# Substitutions in a minibinder against a MaoC-like domain-containing protein

The target is a MaoC-like domain-containing protein from Pseudomonadota.

Target sequence: MQKTVKQTQALFDNYGVLNGDNDILHYDDAYAKQRGFRGTLGHGLMYTAYVCDLGAKKFGRDWHYKGRLTVKYVRGVCPGDDLVTTITSDNQVHCKSQFDTTLVGTVGLA

Starting binder sequence: MDEEAEKRAEAAAEELKKRYPNAEIGYITVTINNDEPEKLRVVSVEKDDKILSFLVDKDGNIFDIKALASGEPGFVEKL

Predicted starting complex, target first:
């Protein structure tokens, strides 16, 4: 089970407007590259939401009452990346771009 | 999770239920980067043969999960 989302600067900007996260790594390309990233970085909670969308599809209504997920952000996601979020049959979670695995974890019911 | 943040998240979820009276309020447990587990509220409603799902974070921000996944404007709301 998987979902692909094209990452864009507009997506990062839209998320940041309402949550108050003003870390310039999400918005300043030159600064992010100076820090060793390929470009600006998406927000981690965005990718957690992608996992939640798939979790609801896999586990149905039980997800809303006793869903559990454990994730670790391991690499940055940049504009232009095609981010593939996957829940495996044995409940492992990956986010992968064309460059890296960016998130790993597990899902389940309590 | 501090107590005031929890109250904001609860209020946001209750506001969503006022907008969508048939909505169900649930919780998922999220552990990020080996930090302490946190509960995040999920508000779900079936409308027009679709399921709308909203994630409410600990600060009371409301995310339309499908809109967020598509990158559409207005996917985040703060009450």
């Amino acid at each position: 089970m998987q979902k692909t989302v094209k990452q864009t600067q507009a997506l990062f900007d839209n998320y940041g407007v309402l949550n108050g996260d003003n870390d310039i790594l999400h918005y300043d390309d030159a600064y992010a590259k100076q820090r060793g990233f390929r470009g600006t970085l998406g927000h981690g909670l965005m990718y957690t939401a992608y996992v939640c969308d798939l979790g609801a599809k896999k586990f149905g209504r039980d997800w809303h009452y006793k869903g559990r997920l454990t994730v670790k952000y391991v690499r940055g996601v940049c504009p232009g990346d095609d981010l593939v979020t996957t829940i495996t049959s044995d409940n492992q979670v990956h986010c992968k771009s064309q460059f890296d695995t960016t998130l790993v974890g597990t899902v389940g019911l309590a | 999770m501090d107590e005031e943040a929890e109250k904001r998240a609860e209020a946001a979820a209750e506001e969503l239920k006022k907008r969508y009276p048939n909505a169900e309020i649930g919780y998922i447990t999220v552990t990020i980067n080996n930090d302490e587990p946190e509960k995040l509220r999920v508000v779900s409603v079936e409308k027009d043969d679709k399921i709308l799902s909203f994630l409410v974070d600990k600060d009371g921000n409301i995310f339309d999960i499908k809109a967020l996944a598509s990158g559409e404007p207005g996917f985040v709301e703060k009450l």

Every structure and every binding outcome here comes from a computed prediction, not from a measurement.

## Trial 1: F63→Y + K66→D

Should we worry that F63→Y + K66→D might wreck binding? No, predicted binding is about the same. Binder position 63 rests against target Y15 with either ring. Binder K66 has a salt bridge to target D53 but sits near the positive target K57; aspartate removes both relationships and faces target D53 with a matching negative charge. That bridge appears dispensable. The starting design remains the reference, the best design so far, on which each trial is built.

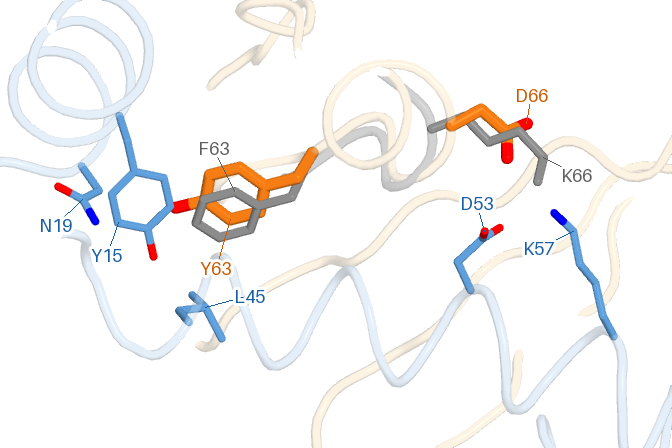
F63→Y + K66→D beside target Y15, N19, L45, D53 and K57, with old side chains gray, new ones orange and target residues blue. Only one of the repeated predictions is pictured each time, with dashes for its possible hydrogen bonds; some don't hold up in repeat predictions, and the text doesn't count them.

## Trial 2: I32→K + D57→N

Up, down or flat: where does binding go after I32→K + D57→N? Flat, by prediction. Binder K32 lies against target V71 and Y73 just as isoleucine does, probably because lysine has a long hydrocarbon stem beneath its charge. Binder N57 adds a hydrogen bond to target N19, yet the pair brings no net benefit and is set aside.

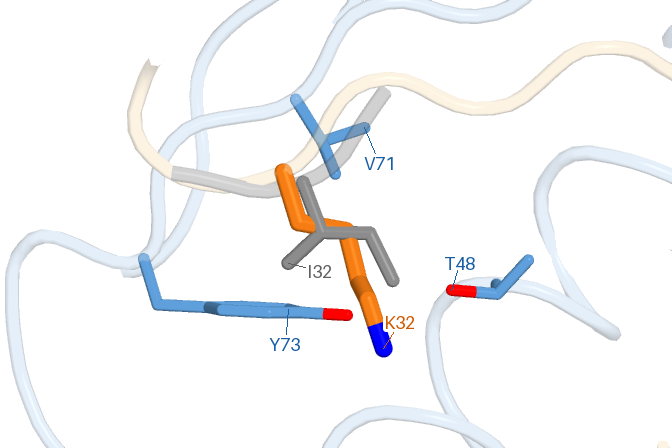
I32→K beside target T48, V71 and Y73.

## Trial 3: N33→D

Does N33→D compromise recognition of the target? No, modelled recognition is essentially unaffected, and the reference stands. Either residue in this binder loop pairs its backbone with target V71, touches target K72 and hydrogen-bonds to the backbone of target Y73. The two side chains have nearly the same shape, and the new charge forms no salt bridge with the nearby lysine.

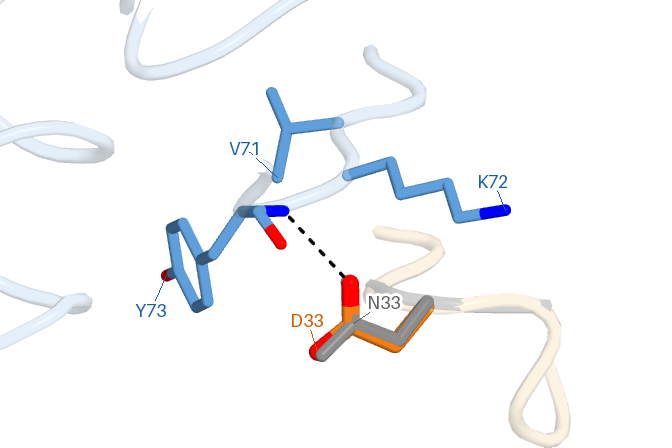
N33→D beside target V71, K72 and Y73.

## Trial 4: E24→K

What is the predicted consequence of E24→K for binding? None. Binder E24 makes a salt bridge with target R61 and a hydrogen bond to target Y65. Lysine gives up both, leaning on the tyrosine and bringing positive charge near the arginine. New contacts elsewhere, including binder I51 against target R61, may compensate. The reference keeps its glutamate.

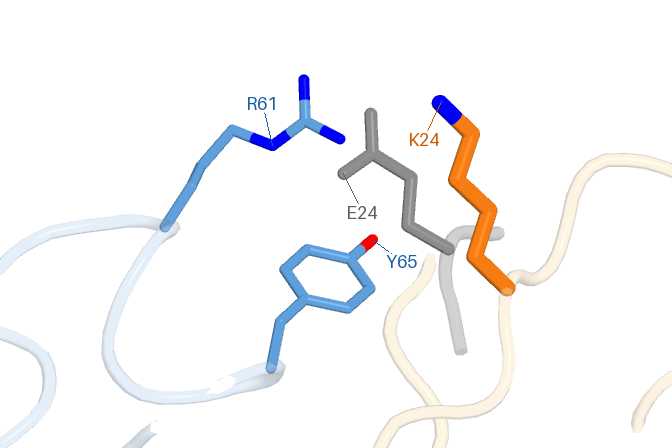
E24→K beside target R61 and Y65.

## Trial 5: V76→A + E77→H

Suppose we introduce V76→A + E77→H: is binding predicted to drop? No, it stays level, so neither is adopted. In the binder's last strand, the smaller A76 still reaches target L18, while position 77 only grazes that leucine before and after. This contact does not seem to need valine's bulk.

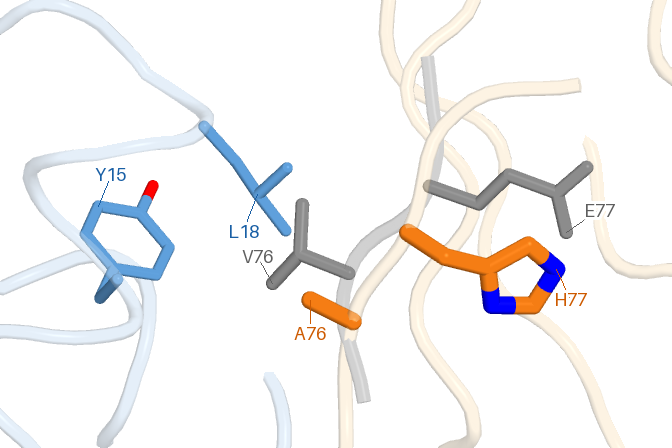
V76→A + E77→H beside target Y15 and L18.

## Trial 6: S44→Q + I65→L

If we make S44→Q + I65→L, do we lose affinity? No, computed affinity holds. Binder Q44 preserves serine's hydrogen bond to target H64. Leucine, branched differently from isoleucine, shifts the contact of binder position 65 from target D53 to target A49. The salt bridge from binder K66 to target D53 disappears, again with no evident cost. The reference is unchanged.

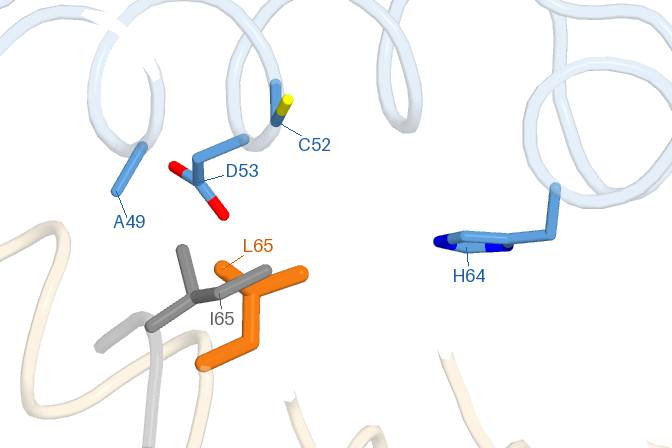
I65→L beside target A49, C52, D53 and H64.

## Trial 7: I28→M

Is there reason to fear that I28→M spoils binding? No, the prediction hardly moves. From the binder's first strand, both residues nestle against target C52, W63 and G67. This largely nonpolar patch seems to accept a flexible hydrophobic chain as readily as a branched one. With nothing gained, isoleucine stays.

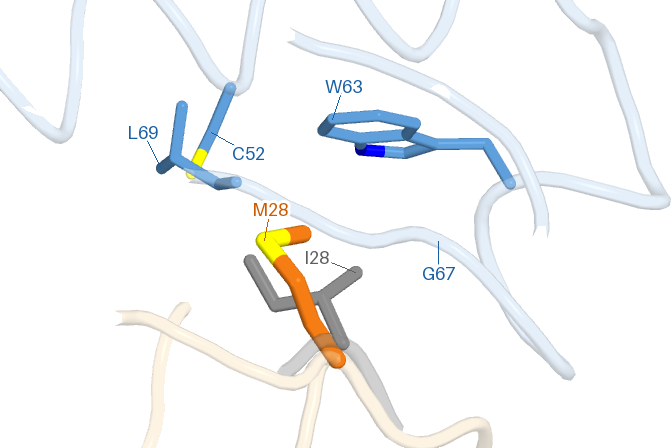
I28→M beside target C52, W63, G67 and L69.

## Trial 8: E24→K + F75→L

Does binding go up, go down or stay flat with E24→K + F75→L? It is predicted to stay flat. Binder K24 again trades its polar bonds for simple contact with target Y65. Binder F75 lies against target N14 and Y15, whereas the smaller leucine finds no lasting partner. Neither original contact looks essential in this design, and the reference stands.

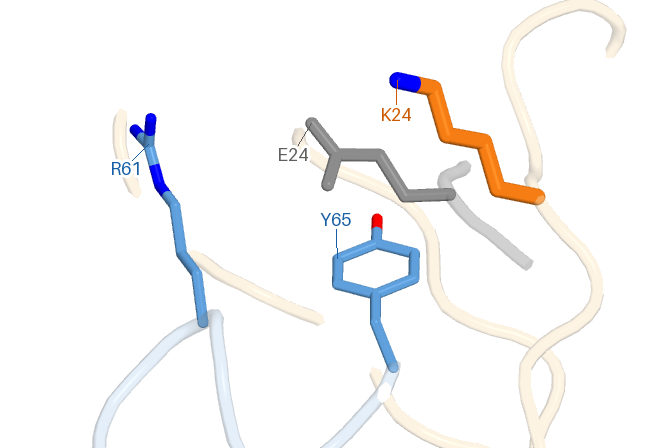
E24→K beside target R61 and Y65.

## Trial 9: F63→Y

Does F63→Y by itself impair recognition? No, predicted recognition is much the same. Where binder F63 sits against target Y15, tyrosine only brushes target Y15, N19 and L45. A hydrogen bond appears between binder S53 and target H64, perhaps offsetting the looser fit. The substitution is not kept.

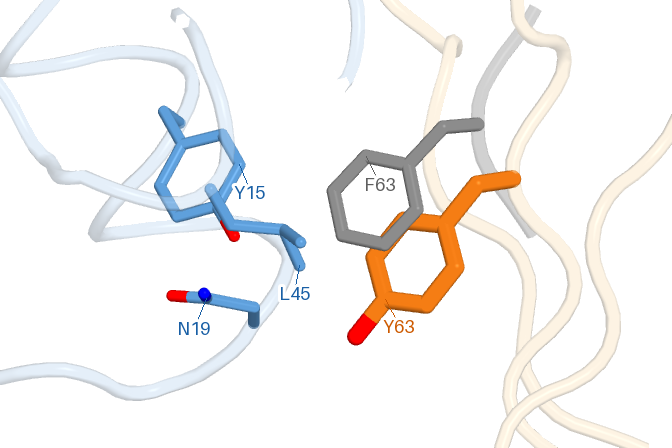
F63→Y beside target Y15, N19 and L45.

## Trial 10: F63→Y + I65→V

Which verdict describes computed binding after F63→Y + I65→V? Unchanged. This time binder Y63 both touches target Y15 and hydrogen-bonds to it, and binder V65 meets target C52 as well as D53. An added hydrogen bond need not help, since its partners must give up bonds to water. The starting design is still the reference.

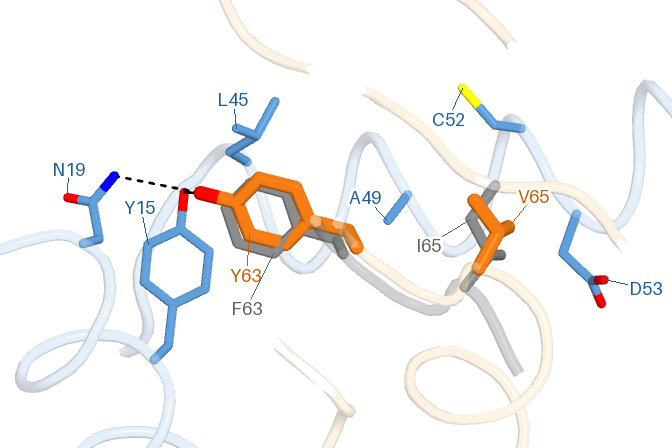
F63→Y + I65→V beside target Y15, N19, L45, A49, C52 and D53.

## Trial 11: E15→V + N33→D

Assume we introduce E15→V + N33→D: should we expect binding to drop? No, it is predicted to rise by a large margin, and this becomes the reference. Binder position 15, in the first helix, has no persistent contact with the target as either residue. Binder D33 keeps its backbone pairing with target V71 but releases target K72 and Y73. Meanwhile binder N34 meets target K72, binder V30 meets target T48, and binder I28 meets target H64.

N33→D alone is neutral in trial 3, so the gain seems to require E15→V, by itself or in combination. Valine might alter the binder's own packing and so reseat its first strand, but the contacts do not establish that.

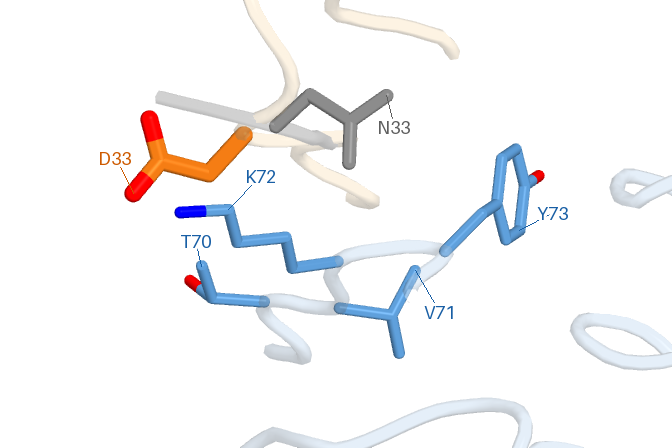
N33→D beside target T70, V71, K72 and Y73.

## Trial 12: G71→M

Do we give up affinity by making G71→M? No, predicted affinity is maintained. Glycine in this binder loop only skims target V5 and L11, while methionine settles against both and reaches target Y50. Other contacts go, including the hydrogen bond from binder N61 to the backbone of target L18, so gains and losses may cancel. Glycine stays.

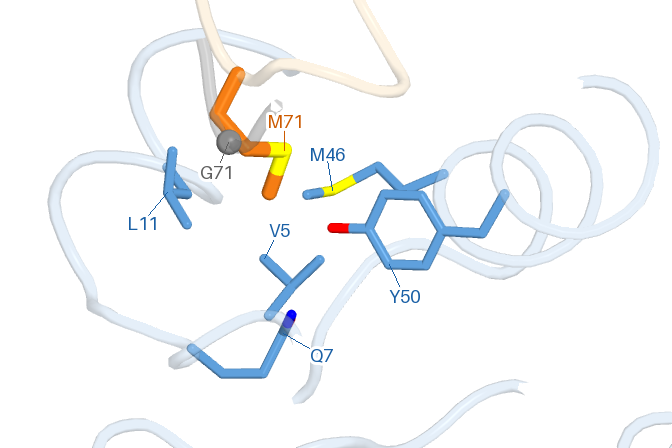
G71→M beside target V5, Q7, L11, M46 and Y50.

## Trial 13: K39→E + V45→A

Should we be nervous about what K39→E + V45→A does to binding? No, the pair is predicted to enhance it, and both enter the reference. Neither position, in the binder's second strand, engages the target before or after. Elsewhere binder F63 gains contact with target N19 and binder L68 with target Y15, while binder V30 leaves target T48, among other shifts. The effect is presumably indirect; these contacts do not explain it, and neither substitution can be credited alone.

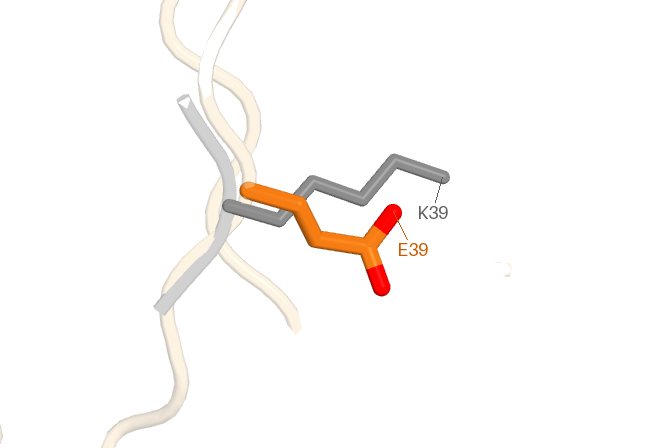
K39→E, with no target residue near enough to be drawn.

## Trial 14: L40→F

Up, down or flat for L40→F? Up, in the prediction, and phenylalanine is carried forward. Both residues reach from the binder's second strand to target L45, and the broader ring plausibly covers that hydrophobic side chain more fully. Binder V30 also regains target T48, and binder D57 hydrogen-bonds to target Y15, although some other contacts lapse. With only one substitution, the credit is clear.

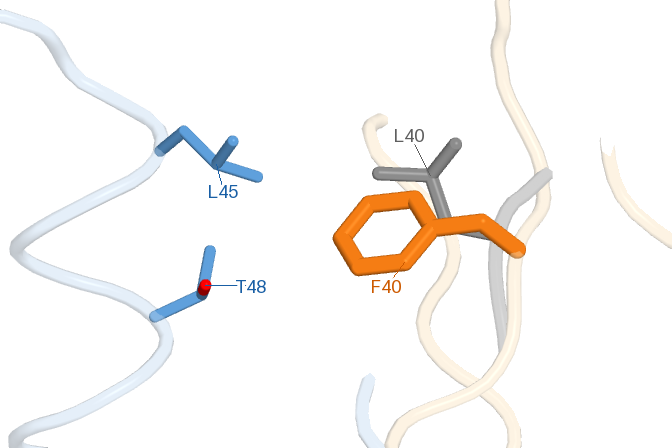
L40→F beside target L45 and T48.

## Trial 15: N34→K + K66→T

Is recognition compromised by N34→K + K66→T? Yes, severely, according to the prediction, and the pair is discarded. Binder N34 lies against target K72 and Y73 and hydrogen-bonds to the latter's backbone. Lysine loses all of this, perhaps repelled by target K72. Farther away, binder E24 loses its salt bridge to target R61, and binder S44 its hydrogen bond to target H64. Binder position 66 only grazes target D53 either way, which makes N34→K the likelier cause, though it is not isolated.

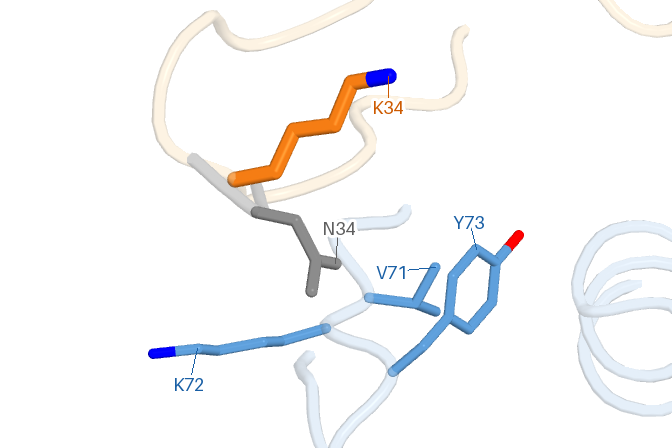
N34→K beside target V71, K72 and Y73.

## Trial 16: F75→Y

What verdict captures the modelled effect of F75→Y on binding? Decline. Either ring in this binder loop touches target L18, but with tyrosine, binder D57 loses its hydrogen bond to target Y15, binder L68 leaves target M46, and binder V30 leaves target T48. The hydroxyl may suit these nonpolar surroundings poorly and nudge the binder out of place. The reference keeps phenylalanine.

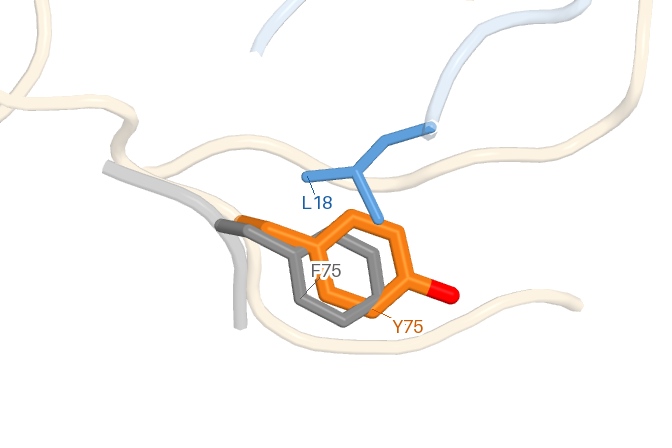
F75→Y beside target L18.

## Trial 17: D33→S + L55→K

Imagine introducing D33→S + L55→K: is binding predicted to fall? Yes, sharply, and neither is kept. In the reference, binder D33 pairs its backbone with target V71, and binder L55 presses against target L45. The variant cannot be placed reliably on the target, so its contacts are unknown. Burying a charge against that leucine is the plausible problem, since serine can still offer a backbone bond, but the trial does not separate the two.

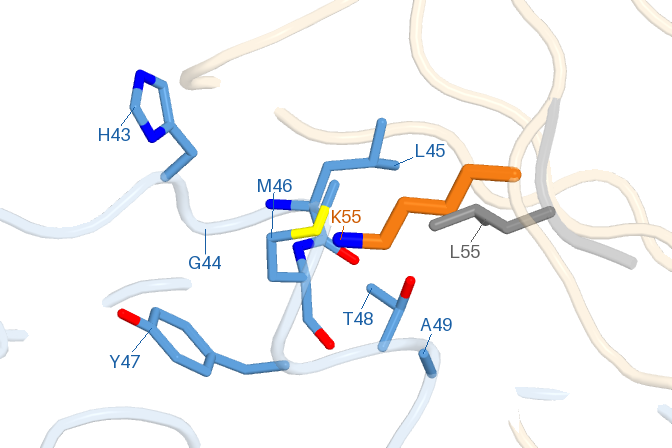
L55→K laid onto the reference's pose, beside target H43, G44, L45, M46, Y47, T48 and A49.

## Trial 18: Y27→F + I32→F

If we make Y27→F + I32→F, does affinity suffer? Yes, predicted affinity falls steeply, so the reference stands. Binder position 27 keeps its backbone bond to target H64. Binder I32 touches target Y73, but phenylalanine instead lies against target G44, L45, T48 and V71, and binder N34 no longer rests on target Y73. The rigid ring may displace the end of the strand in a way that the flexible lysine of trial 2 does not. The lost hydroxyl at binder position 27 could also contribute.

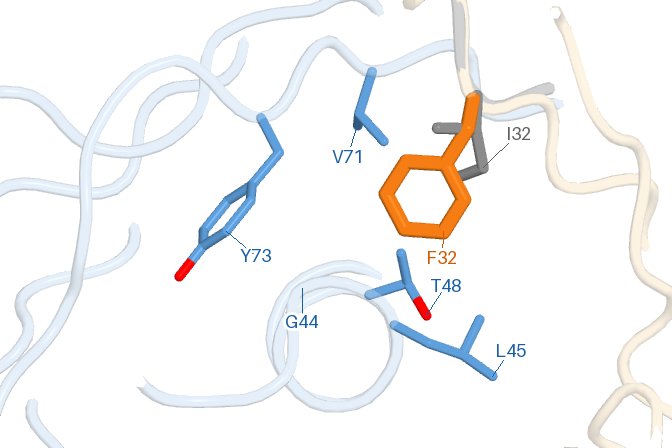
I32→F beside target G44, L45, T48, V71 and Y73.

## Trial 19: D33→Q

Need we worry that D33→Q will ruin binding? No, it seems to leave predicted binding alone. Binder Q33 preserves the backbone pairing with target V71 and adds a contact with target T70. The backbone apparently matters more here than the negative charge. Aspartate stays in the reference.

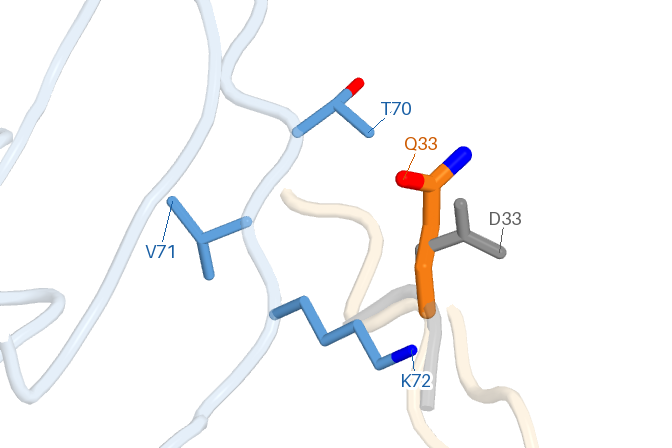
D33→Q beside target T70, V71 and K72.

## The resulting design and what the target wants

Which design comes out best overall? The one from trial 14, carrying E15→V + N33→D + K39→E + L40→F + V45→A. It is predicted to bind far better than the start, with a confidently modelled interface.

Final binder sequence: MDEEAEKRAEAAAEVLKKRYPNAEIGYITVTIDNDEPEEFRVVSAEKDDKILSFLVDKDGNIFDIKALASGEPGFVEKL

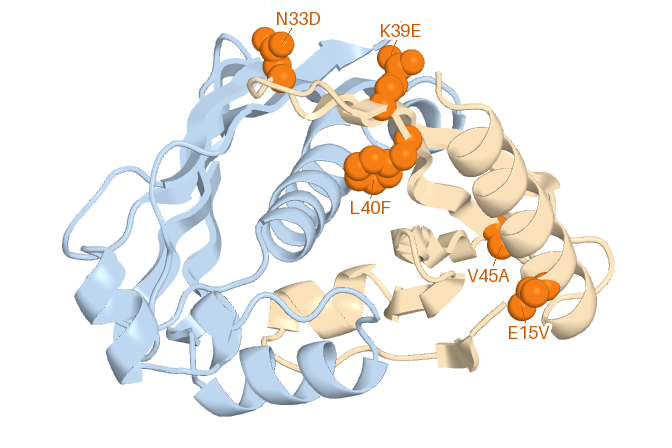
The whole final complex, with the target pale blue, the binder pale orange and the side chains that differ from the start as orange spheres.

What, then, do the predictions favor? First, a paired strand: binder Y27, T29, T31 and D33 make backbone hydrogen bonds along target H64, G67, L69 and V71. Between them, nonpolar binder I28, V30 and I32 supply the packing, with methionine tolerated at 28. Just beyond, the small polar binder N34 holds the backbone of target Y73.

Second, they favor hydrophobic cover for the target's helices. Binder F40 and L55 meet target L45, with phenylalanine preferred to leucine at 40, while binder F63, I65, L68, A69 and F75 spread over target Y15, L18, M46, A49 and Y50. Polar binder E24, E46, S44 and S53 engage target R61, Y65 and H64, although positions 24 and 44 tolerate change in the starting design. Positions away from the interface also deserve attention, since two of the improving trials involve them.

What do the predictions advise against? Tyrosine at binder position 75 is unfavorable on its own. Lysine at binder position 34 or 55 and a bulky ring at 32 are also best avoided, though each is tested only alongside another substitution.